A lone tryptophan, flanked by a glycine and a leucine, marks a loop on the target, a GNAT family acetyltransferase from Staphylococcaceae. The surface around it is the site for a 117-residue nanobody, whose variants we compare here. Every structure and outcome is computed, with binding judged from models of the complex and not from measurements.

Target sequence: MEIKLVDTFDNSYLDTIYKTYQSVGWLNHNKDNIESILKNSTHNVFAIHNSKVIGIGRALSDGVFNAAIYDVIVRPEYQNLKIGSRIVNDLLEQIGDVSCIHLISTTGKIEFYNKQGFKKLKTAMAIYQSEKLKMAYTE

Starting nanobody: QLQLVESGGGLVQAGGSMRLSCAASGSISPRNMGWHRQAPGKQRELVAAIDGGMTAYDDSVKGRFTISRDNTKNTVYLQMNSLKVEDTAVYYCARGDGVYVGNWDYWGQGTQVTVSS

Backbone model:
């Protein structure tokens, strides 16, 4: 199975990227929002198989001190093929030498990111505008 | 740990209906929930997903299947109508915690659905 990683967003991929967000149940990601967040990201990675984008990752970096990784997603039928770790590694290489690269994991993915070299933060803070998300993800 | 337990599968004639249930040992709100299926010799595929008030369906089941949930019972349902032989598969319930690594993080053991002609 040949899976290629590319780092350039092309609008011709928007439909297949949208399908990938839907495949993981992220139904609030419509095509307009997806286009916007990918164009505003400093780094993207797309895993491609048979002309489909089956995996995605994106990052925001200032190029000097800080970067954040978002939206590391893989279509369920392609899981357990280490595509998620390839995406993260590609993003880390693109970001390069900054002081901190961080993300917000879920409880189910902490070990996955530990294997990529991430460590839990002691003092992470967030504002969730949605009361439901605040109740679900903060103490 | 969160546990997901599917029930309601079995044998049904083509054209018939069946309702699957997925009981969670913990809260399913505000998480995305989904039903997947795997037919013999096929890859596992997403059948239906629910995320807050939004739903999505694979094209092969649109109009025939309905995903729903009862957050007070921590239960997700899949109502399957107008069943076809090609709907025969093991059906899995899944929950995604994913905001940053977007995948289905928890899976049930599956329930067999067999549609006979």
């Amino acid at each position: 199975m040949e899976i290629k990683l590319v780092d350039t967003f092309d609008n011709s991929y928007l439909d297949t990227i949208y399908k990938t967000y839907q495949s993981v149940g992220w139904l609030n990601h419509n095509k307009d929002n997806i286009e916007s967040i990918l164009k505003n990201s400093t780094h993207n990675v797309f895993a491609i198989h048979n002309s489909k984008v089956i995996g995605i990752g994106r990052a925001l970096s200032d190029g000097v001190f800080n970067a954040a990784i978002y939206d590391v997603i893989v279509r369920p039928e392609y899981q357990n093929l280490k595509i998620g770790s390839r995406i993260v590694n590609d993003l880390l290489e693109q970001i390069g030498d900054v002081s901190c690269i961080h993300l917000i994991s879920t409880t189910g993915k902490i070990e996955f990111y530990n294997k990529q070299g991430f460590k839990k933060l002691k003092t992470a803070m967030a504002i969730y505008q949605s009361e439901k998300l605040k109740m679900a993800y903060t103490e | 740990q969160l546990q997901l337990v599917e029930s309601g599968g079995g044998l049904v004639q083509a054209g018939g209906s069946m309702r699957l249930s997925c009981a969670a040992s913990g809260s399913i709100s505000p998480r995305n929930m989904g039903w997947h299926r795997q037919a013999p010799g096929k890859q596992r595929e997403l059948v239906a997903a629910i995320d807050g008030g939004m739903t999505a369906y694979d094209d092969s089941v649109k109009g025939r299947f309905t995903i729903s949930r009862d957050n007070t019972k921590n239960t997700v349902y899949l109502q399957m109508n107008s069943l076809k032989v090609e709907d025969t598969a093991v059906y899995y319930c899944a929950r995604g915690d994913g905001v940053y690594v977007g995948n289905w993080d928890y899976w049930g053991q599956g329930t067999q659905v067999t549609v006979s002609s």

Numbering runs sequentially along each chain, without an antibody scheme, and CDR1 to CDR3 are the nanobody's binding loops. Each round makes its swaps in the current lead, the best nanobody so far, and is judged against it.

## Round 1: Positions 54 and 106

The binder's Met54, in CDR2, rests against target Leu27 and Asn28, while its Tyr106, in CDR3, grazes target Thr107 and Gly108. Does the binder attach better after Met54 to Tyr and Tyr106 to Asn?

No, it is predicted to attach about as before. Tyr54 keeps the same neighbours and adds a hydrogen bond to target Asn28, while Asn106 finds no lasting partner. Neither swap is carried forward.

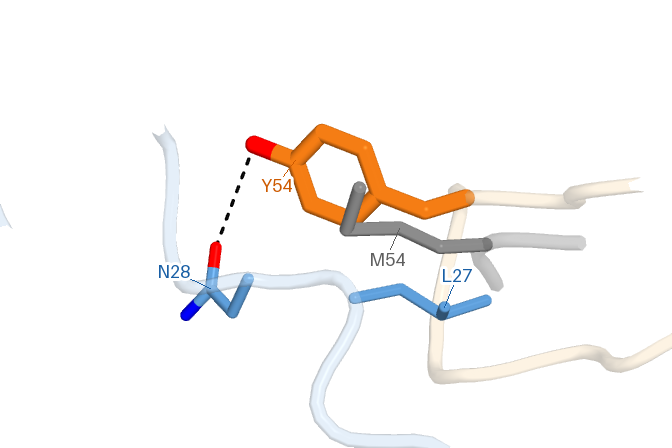
Met54 to Tyr beside target Leu27 and Asn28, with the old side chain in gray, the new one in orange and target residues in blue. These views use one predicted model apiece and draw its polar contacts as dashes; the discussion ignores those that don't recur across predictions.

## Round 2: Positions 55 and 102

In CDR2, Thr55 brushes target Leu27, and in CDR3, Gly102 forms a backbone-to-backbone hydrogen bond with target Val72. Would you expect Thr55 to Leu and Gly102 to Met to loosen the binder's hold?

Yes, the predicted hold loosens, and the lead stays. The model cannot place this variant reliably. Glycine lets backbones approach closely, so methionine may crowd the pairing, though either swap could be responsible.

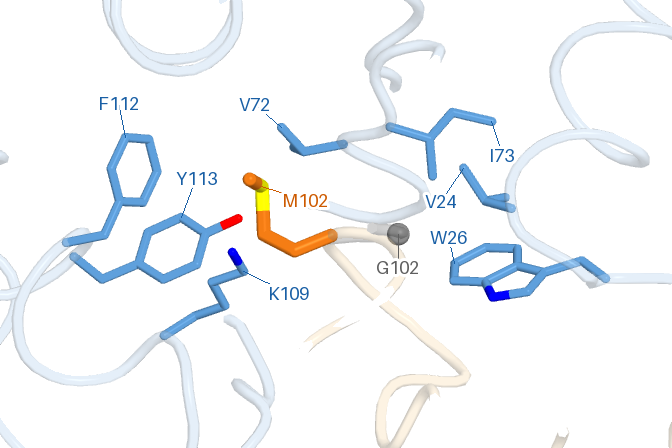
Gly102 to Met among target residues including Trp26, Val72 and Tyr113.

## Round 3: Positions 100 and 101

In CDR3, Tyr100 lies against target Tyr70 and Ile104, and its neighbour Val101 against target Val72 and Tyr113. What is the binding outcome of Tyr100 to Ser with Val101 to Phe?

No meaningful shift is predicted. Ser100 makes backbone hydrogen bonds with target Asp71 and Val72, while Phe101 keeps valine's partners and also reaches target Lys109 and Phe112. Gaining one ring may offset losing the other. The lead is unchanged.

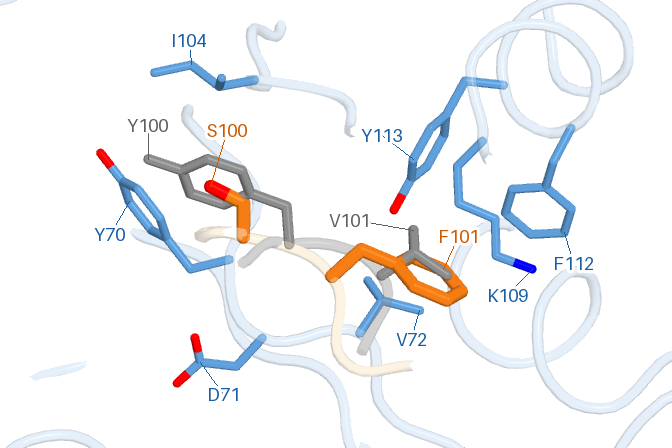
Tyr100 to Ser and Val101 to Phe, with target Tyr70, Val72, Ile104, Phe112 and Tyr113.

## Round 4: Positions 49 and 51

The CDR2 residues Ala49 and Asp51 both touch target Leu27, and the aspartate also hydrogen bonds to its backbone. Does the binder attach better after Ala49 to Gly and Asp51 to Gly?

No, it is predicted to attach less well, and both swaps are dropped. There is no dependable bound structure to inspect, but removing these side chains plausibly takes support from the target's leucine and makes CDR2 floppier.

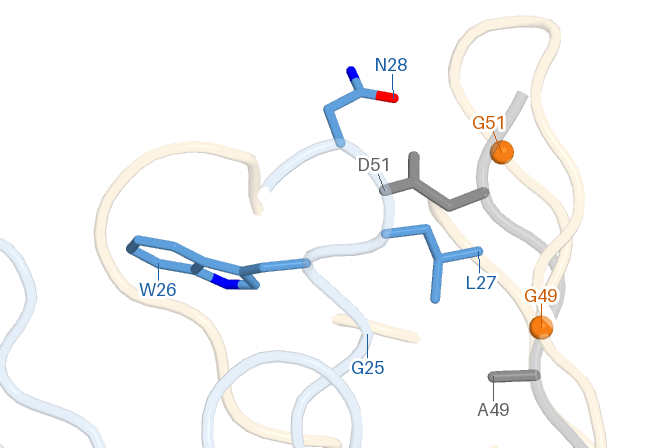
Ala49 to Gly and Asp51 to Gly beside the target loop from Gly25 to Asn28.

## Round 5: Position 102

The binder's Gly102 holds target Val72 through its backbone. Would you expect Gly102 to Val, on its own, to loosen the grip?

Yes, the computed grip loosens, so glycine stays. The variant's placement is uncertain, but this time the loss belongs to a single swap. There is probably little room for a side chain here, or the loop needs a bend that glycine adopts most easily.

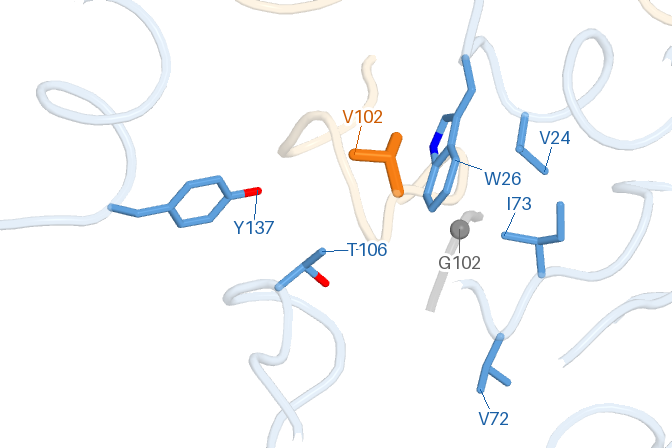
Gly102 to Val with target Val24, Trp26, Val72 and Ile73.

## Round 6: Positions 97 and 100

In CDR3, Asp97 leans on target Thr106, and Tyr100 on target Tyr70 and Ile104. What happens to binding with Asp97 to Leu and Tyr100 to Phe?

A reduction is predicted, and the lead stands. Both swaps remove polar groups that might help position the loop, but without a trustworthy model of the complex, the cause remains open.

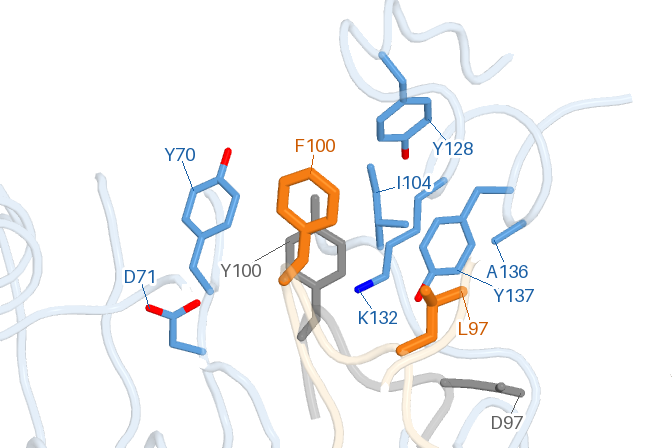
Asp97 to Leu and Tyr100 to Phe, with target Tyr70, Ile104, Tyr128 and Tyr137.

## Round 7: Positions 51 and 102

The binder's Asp51 and Gly102 hydrogen bond to the target backbone at Leu27 and Val72, respectively. Is attachment better after Asp51 to Thr and Gly102 to Trp?

No, predicted attachment is poorer, with no well-defined bound arrangement, and neither swap is kept. Given valine's result at 102, the much larger tryptophan is the natural suspect, although threonine may contribute.

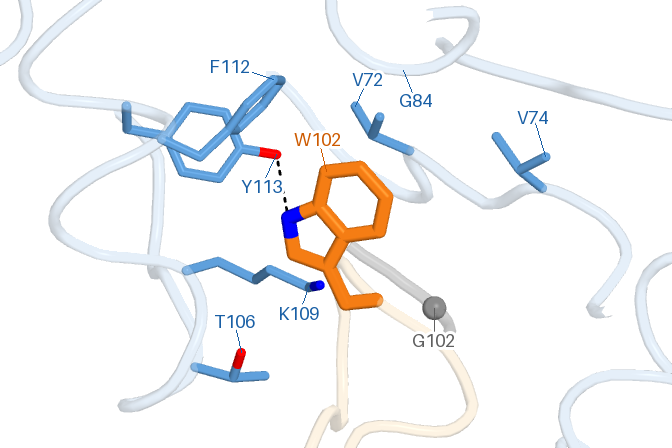
Gly102 to Trp with target Val72, Thr106, Lys109, Phe112 and Tyr113.

## Round 8: Positions 31 and 99

Arg31 in CDR1 only skims target Ala136, and Val99 in CDR3 makes glancing contact with target Trp26, Asp71 and Tyr137. Would you expect Arg31 to Tyr and Val99 to Ile to loosen the hold?

No, the predicted hold becomes far tighter, and this variant is now the current lead. Tyr31 settles against target Ala136 and Tyr137, and Ile99 against target Tyr128 and Tyr137. Elsewhere, the binder's Asp51 and Tyr100 gain hydrogen bonds to target Asn28 and Tyr128, and its Asn103 meets target Lys109.

An aromatic ring and a longer hydrocarbon side chain probably cover this tyrosine-rich patch more fully. Because they arrive together, neither can take the credit alone.

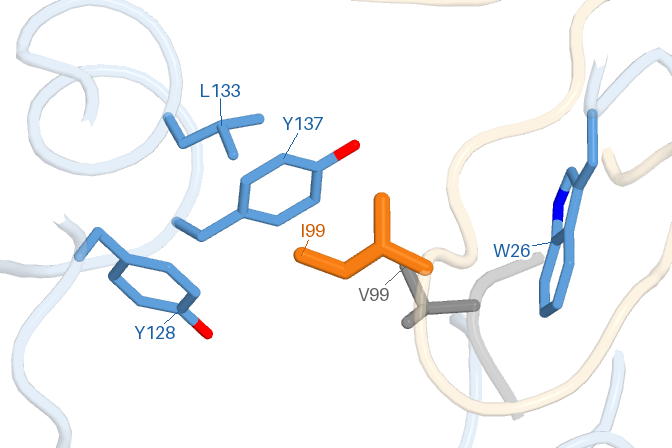
Val99 to Ile with target Trp26, Tyr128, Leu133 and Tyr137.

## Round 9: Positions 51 and 99

The binder's Asp51 now touches target Leu27 and hydrogen bonds to that residue's backbone and to target Asn28. Its Ile99 meets target Tyr128 and Tyr137. Does it attach better after Asp51 to Asn and Ile99 to Leu?

Yes, it is predicted to attach better, and both swaps join the lead. Leu99 keeps the tyrosines and adds target Leu133, perhaps because leucine branches farther from the backbone. Asn51 loses the hydrogen bonds and only brushes target Gly25 and Leu27.

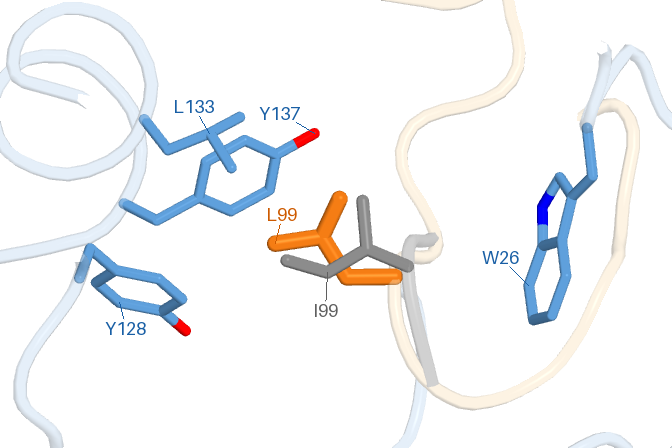
Ile99 to Leu with target Trp26, Tyr128, Leu133 and Tyr137.

## Round 10: Position 51

The lead's Asn51 sits just within reach of target Gly25 and Leu27. What is the binding outcome of changing Asn51 to Asp again?

Predicted binding falls, so asparagine stays. Asp51 regains its contact with target Leu27 and the hydrogen bond to its backbone, so the contacts do not explain the loss. One possibility is that pulling a charged group partly out of water costs more than the bond repays.

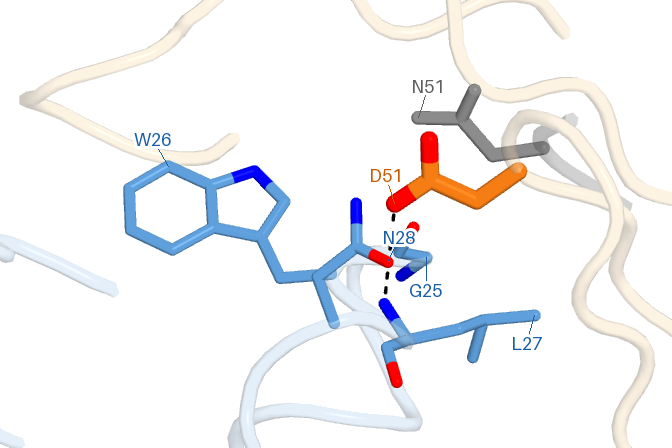
Asn51 to Asp beside target Gly25, Trp26, Leu27 and Asn28.

## Round 11: Position 99

The binder's Leu99 nestles among target Tyr128, Leu133 and Tyr137. Would you expect Leu99 to Ile to weaken the hold?

Yes, the modelled hold weakens, and leucine is retained. Ile99 touches target Leu133 and Tyr137 but misses Tyr128, and the binder's Asp105 loses contact with target Thr106. The side chains are isomers, so shape probably decides. Together with round 10, this indicates that each swap from round 9 contributes.

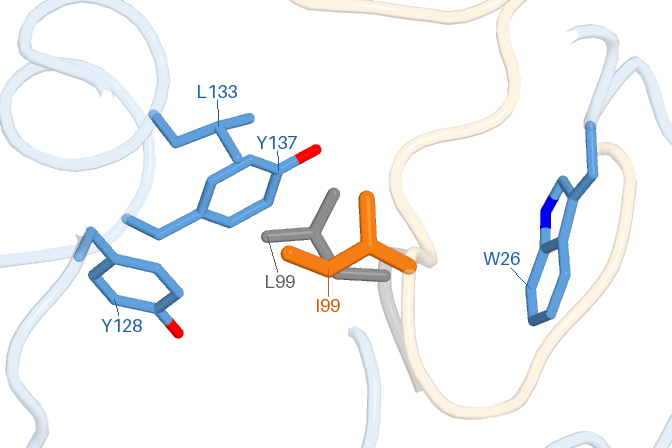
Leu99 to Ile with target Trp26, Tyr128, Leu133 and Tyr137.

## Round 12: Position 103

Asn103 in CDR3 lies against target Thr106 and Lys109. Does Asn103 to Gln make the binder attach better?

No, it is predicted to attach less well, and the swap is dropped. Gln103 keeps those neighbours and even adds a hydrogen bond to target Lys109, leaving the result unexplained by contacts. A longer, more flexible side chain may be costlier to hold in place.

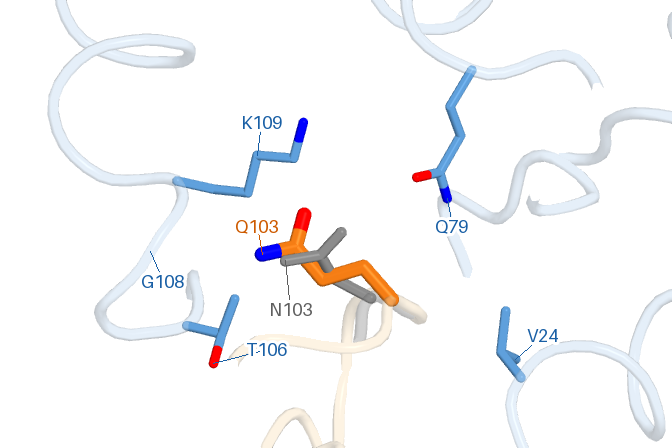
Asn103 to Gln with target Gln79, Thr106, Gly108 and Lys109.

## Round 13: Positions 99 and 102

The binder's Leu99 contacts target Tyr128, Leu133 and Tyr137, while its Gly102 pairs with the backbone of target Val72. What do Leu99 to Tyr and Gly102 to Met do to binding?

A large reduction is predicted, and the lead stands. The model finds no convincing placement, as with every variant lacking Gly102. Tyrosine may also overfill the space that leucine occupies, but the effects cannot be separated.

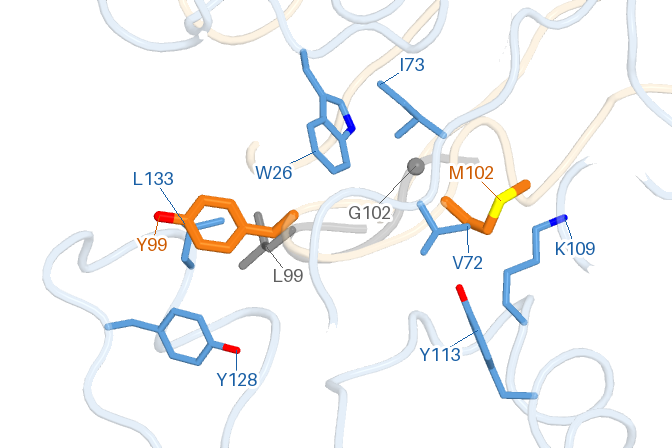
Leu99 to Tyr and Gly102 to Met, with target Trp26, Val72, Tyr113, Tyr128 and Leu133.

## Round 14: Position 54

In the current lead, Met54 rests on target Leu27. Would you expect Met54 to Lys to loosen the hold?

No, the predicted hold tightens, and lysine joins the lead. Lys54 touches both target Leu27 and Asn28, with no salt bridge. Tyrosine reaches the same pair in round 1 with no net gain, albeit alongside another swap, so reach alone is an unlikely explanation. Lysine may suit this spot by laying its hydrocarbon stem on the loop while its charged tip stays in water.

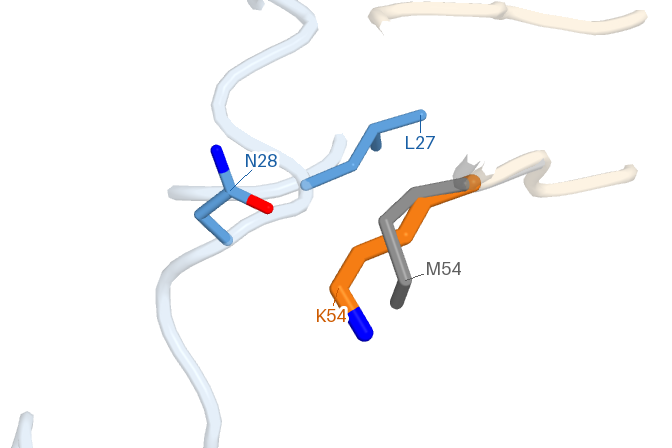
Met54 to Lys beside target Leu27 and Asn28.

## Round 15: Positions 100 and 103

The binder's Tyr100 presses against target Tyr70, Ile104 and Tyr128, hydrogen bonds to the last, and pairs backbones with target Asp71. Its Asn103 touches target Thr106 and Lys109. Is attachment better after Tyr100 to Gly and Asn103 to Gly?

No, predicted attachment is far poorer, and neither swap is kept. Gly100 retains only the backbone bond, and Gly103 merely grazes target Val24 and Lys109. Although some neighbours gain contacts, the binder's Gly98 loses its hydrogen bonds to target Trp26 and Thr106, and its Asp59 loses a salt bridge to target Lys19. Lost packing and a more flexible CDR3 probably both contribute.

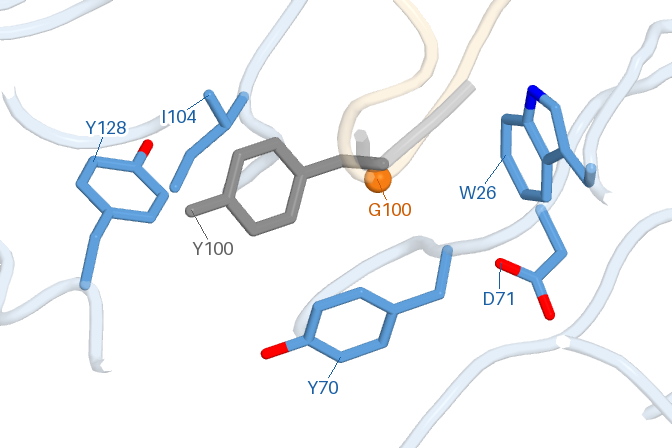
Tyr100 to Gly with target Tyr70, Asp71, Ile104 and Tyr128.

## What this target wants

The best design overall comes from round 14 and is predicted to bind far better than the start. It carries Arg31 to Tyr, Asp51 to Asn, Met54 to Lys and Val99 to Leu.

Final nanobody: QLQLVESGGGLVQAGGSMRLSCAASGSISPYNMGWHRQAPGKQRELVAAINGGKTAYDDSVKGRFTISRDNTKNTVYLQMNSLKVEDTAVYYCARGDGLYVGNWDYWGQGTQVTVSS

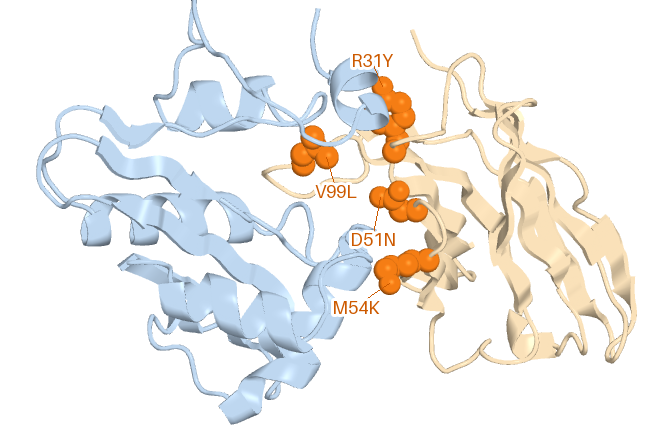
The whole final complex, with the target in pale blue, the binder in pale orange and side chains that differ from the start as orange spheres.

The predictions favor an interface carried by CDR3. At binder position 102 they favor glycine, paired with the backbone of target Val72. At 99 they prefer leucine to isoleucine against target Tyr128 and Tyr137, with Tyr31 from CDR1 covering the same patch, though its separate contribution is untested.

Binder positions 100 and 101 appear to need packing bulk. Tyrosine followed by valine serves, and serine followed by phenylalanine does about as well in the starting design. At 103, asparagine is favored over glutamine. Facing target Leu27 and Asn28, the predictions favor neutral asparagine over aspartate at binder position 51, and lysine over methionine at 54.

They argue against adding a side chain at 102, placing glycines together at 49 and 51 or at 100 and 103, and making both 97 and 100 nonpolar. They also caution against choosing a residue for a hydrogen bond alone, since at both 51 and 103 the variant with the extra bond is predicted to bind less well.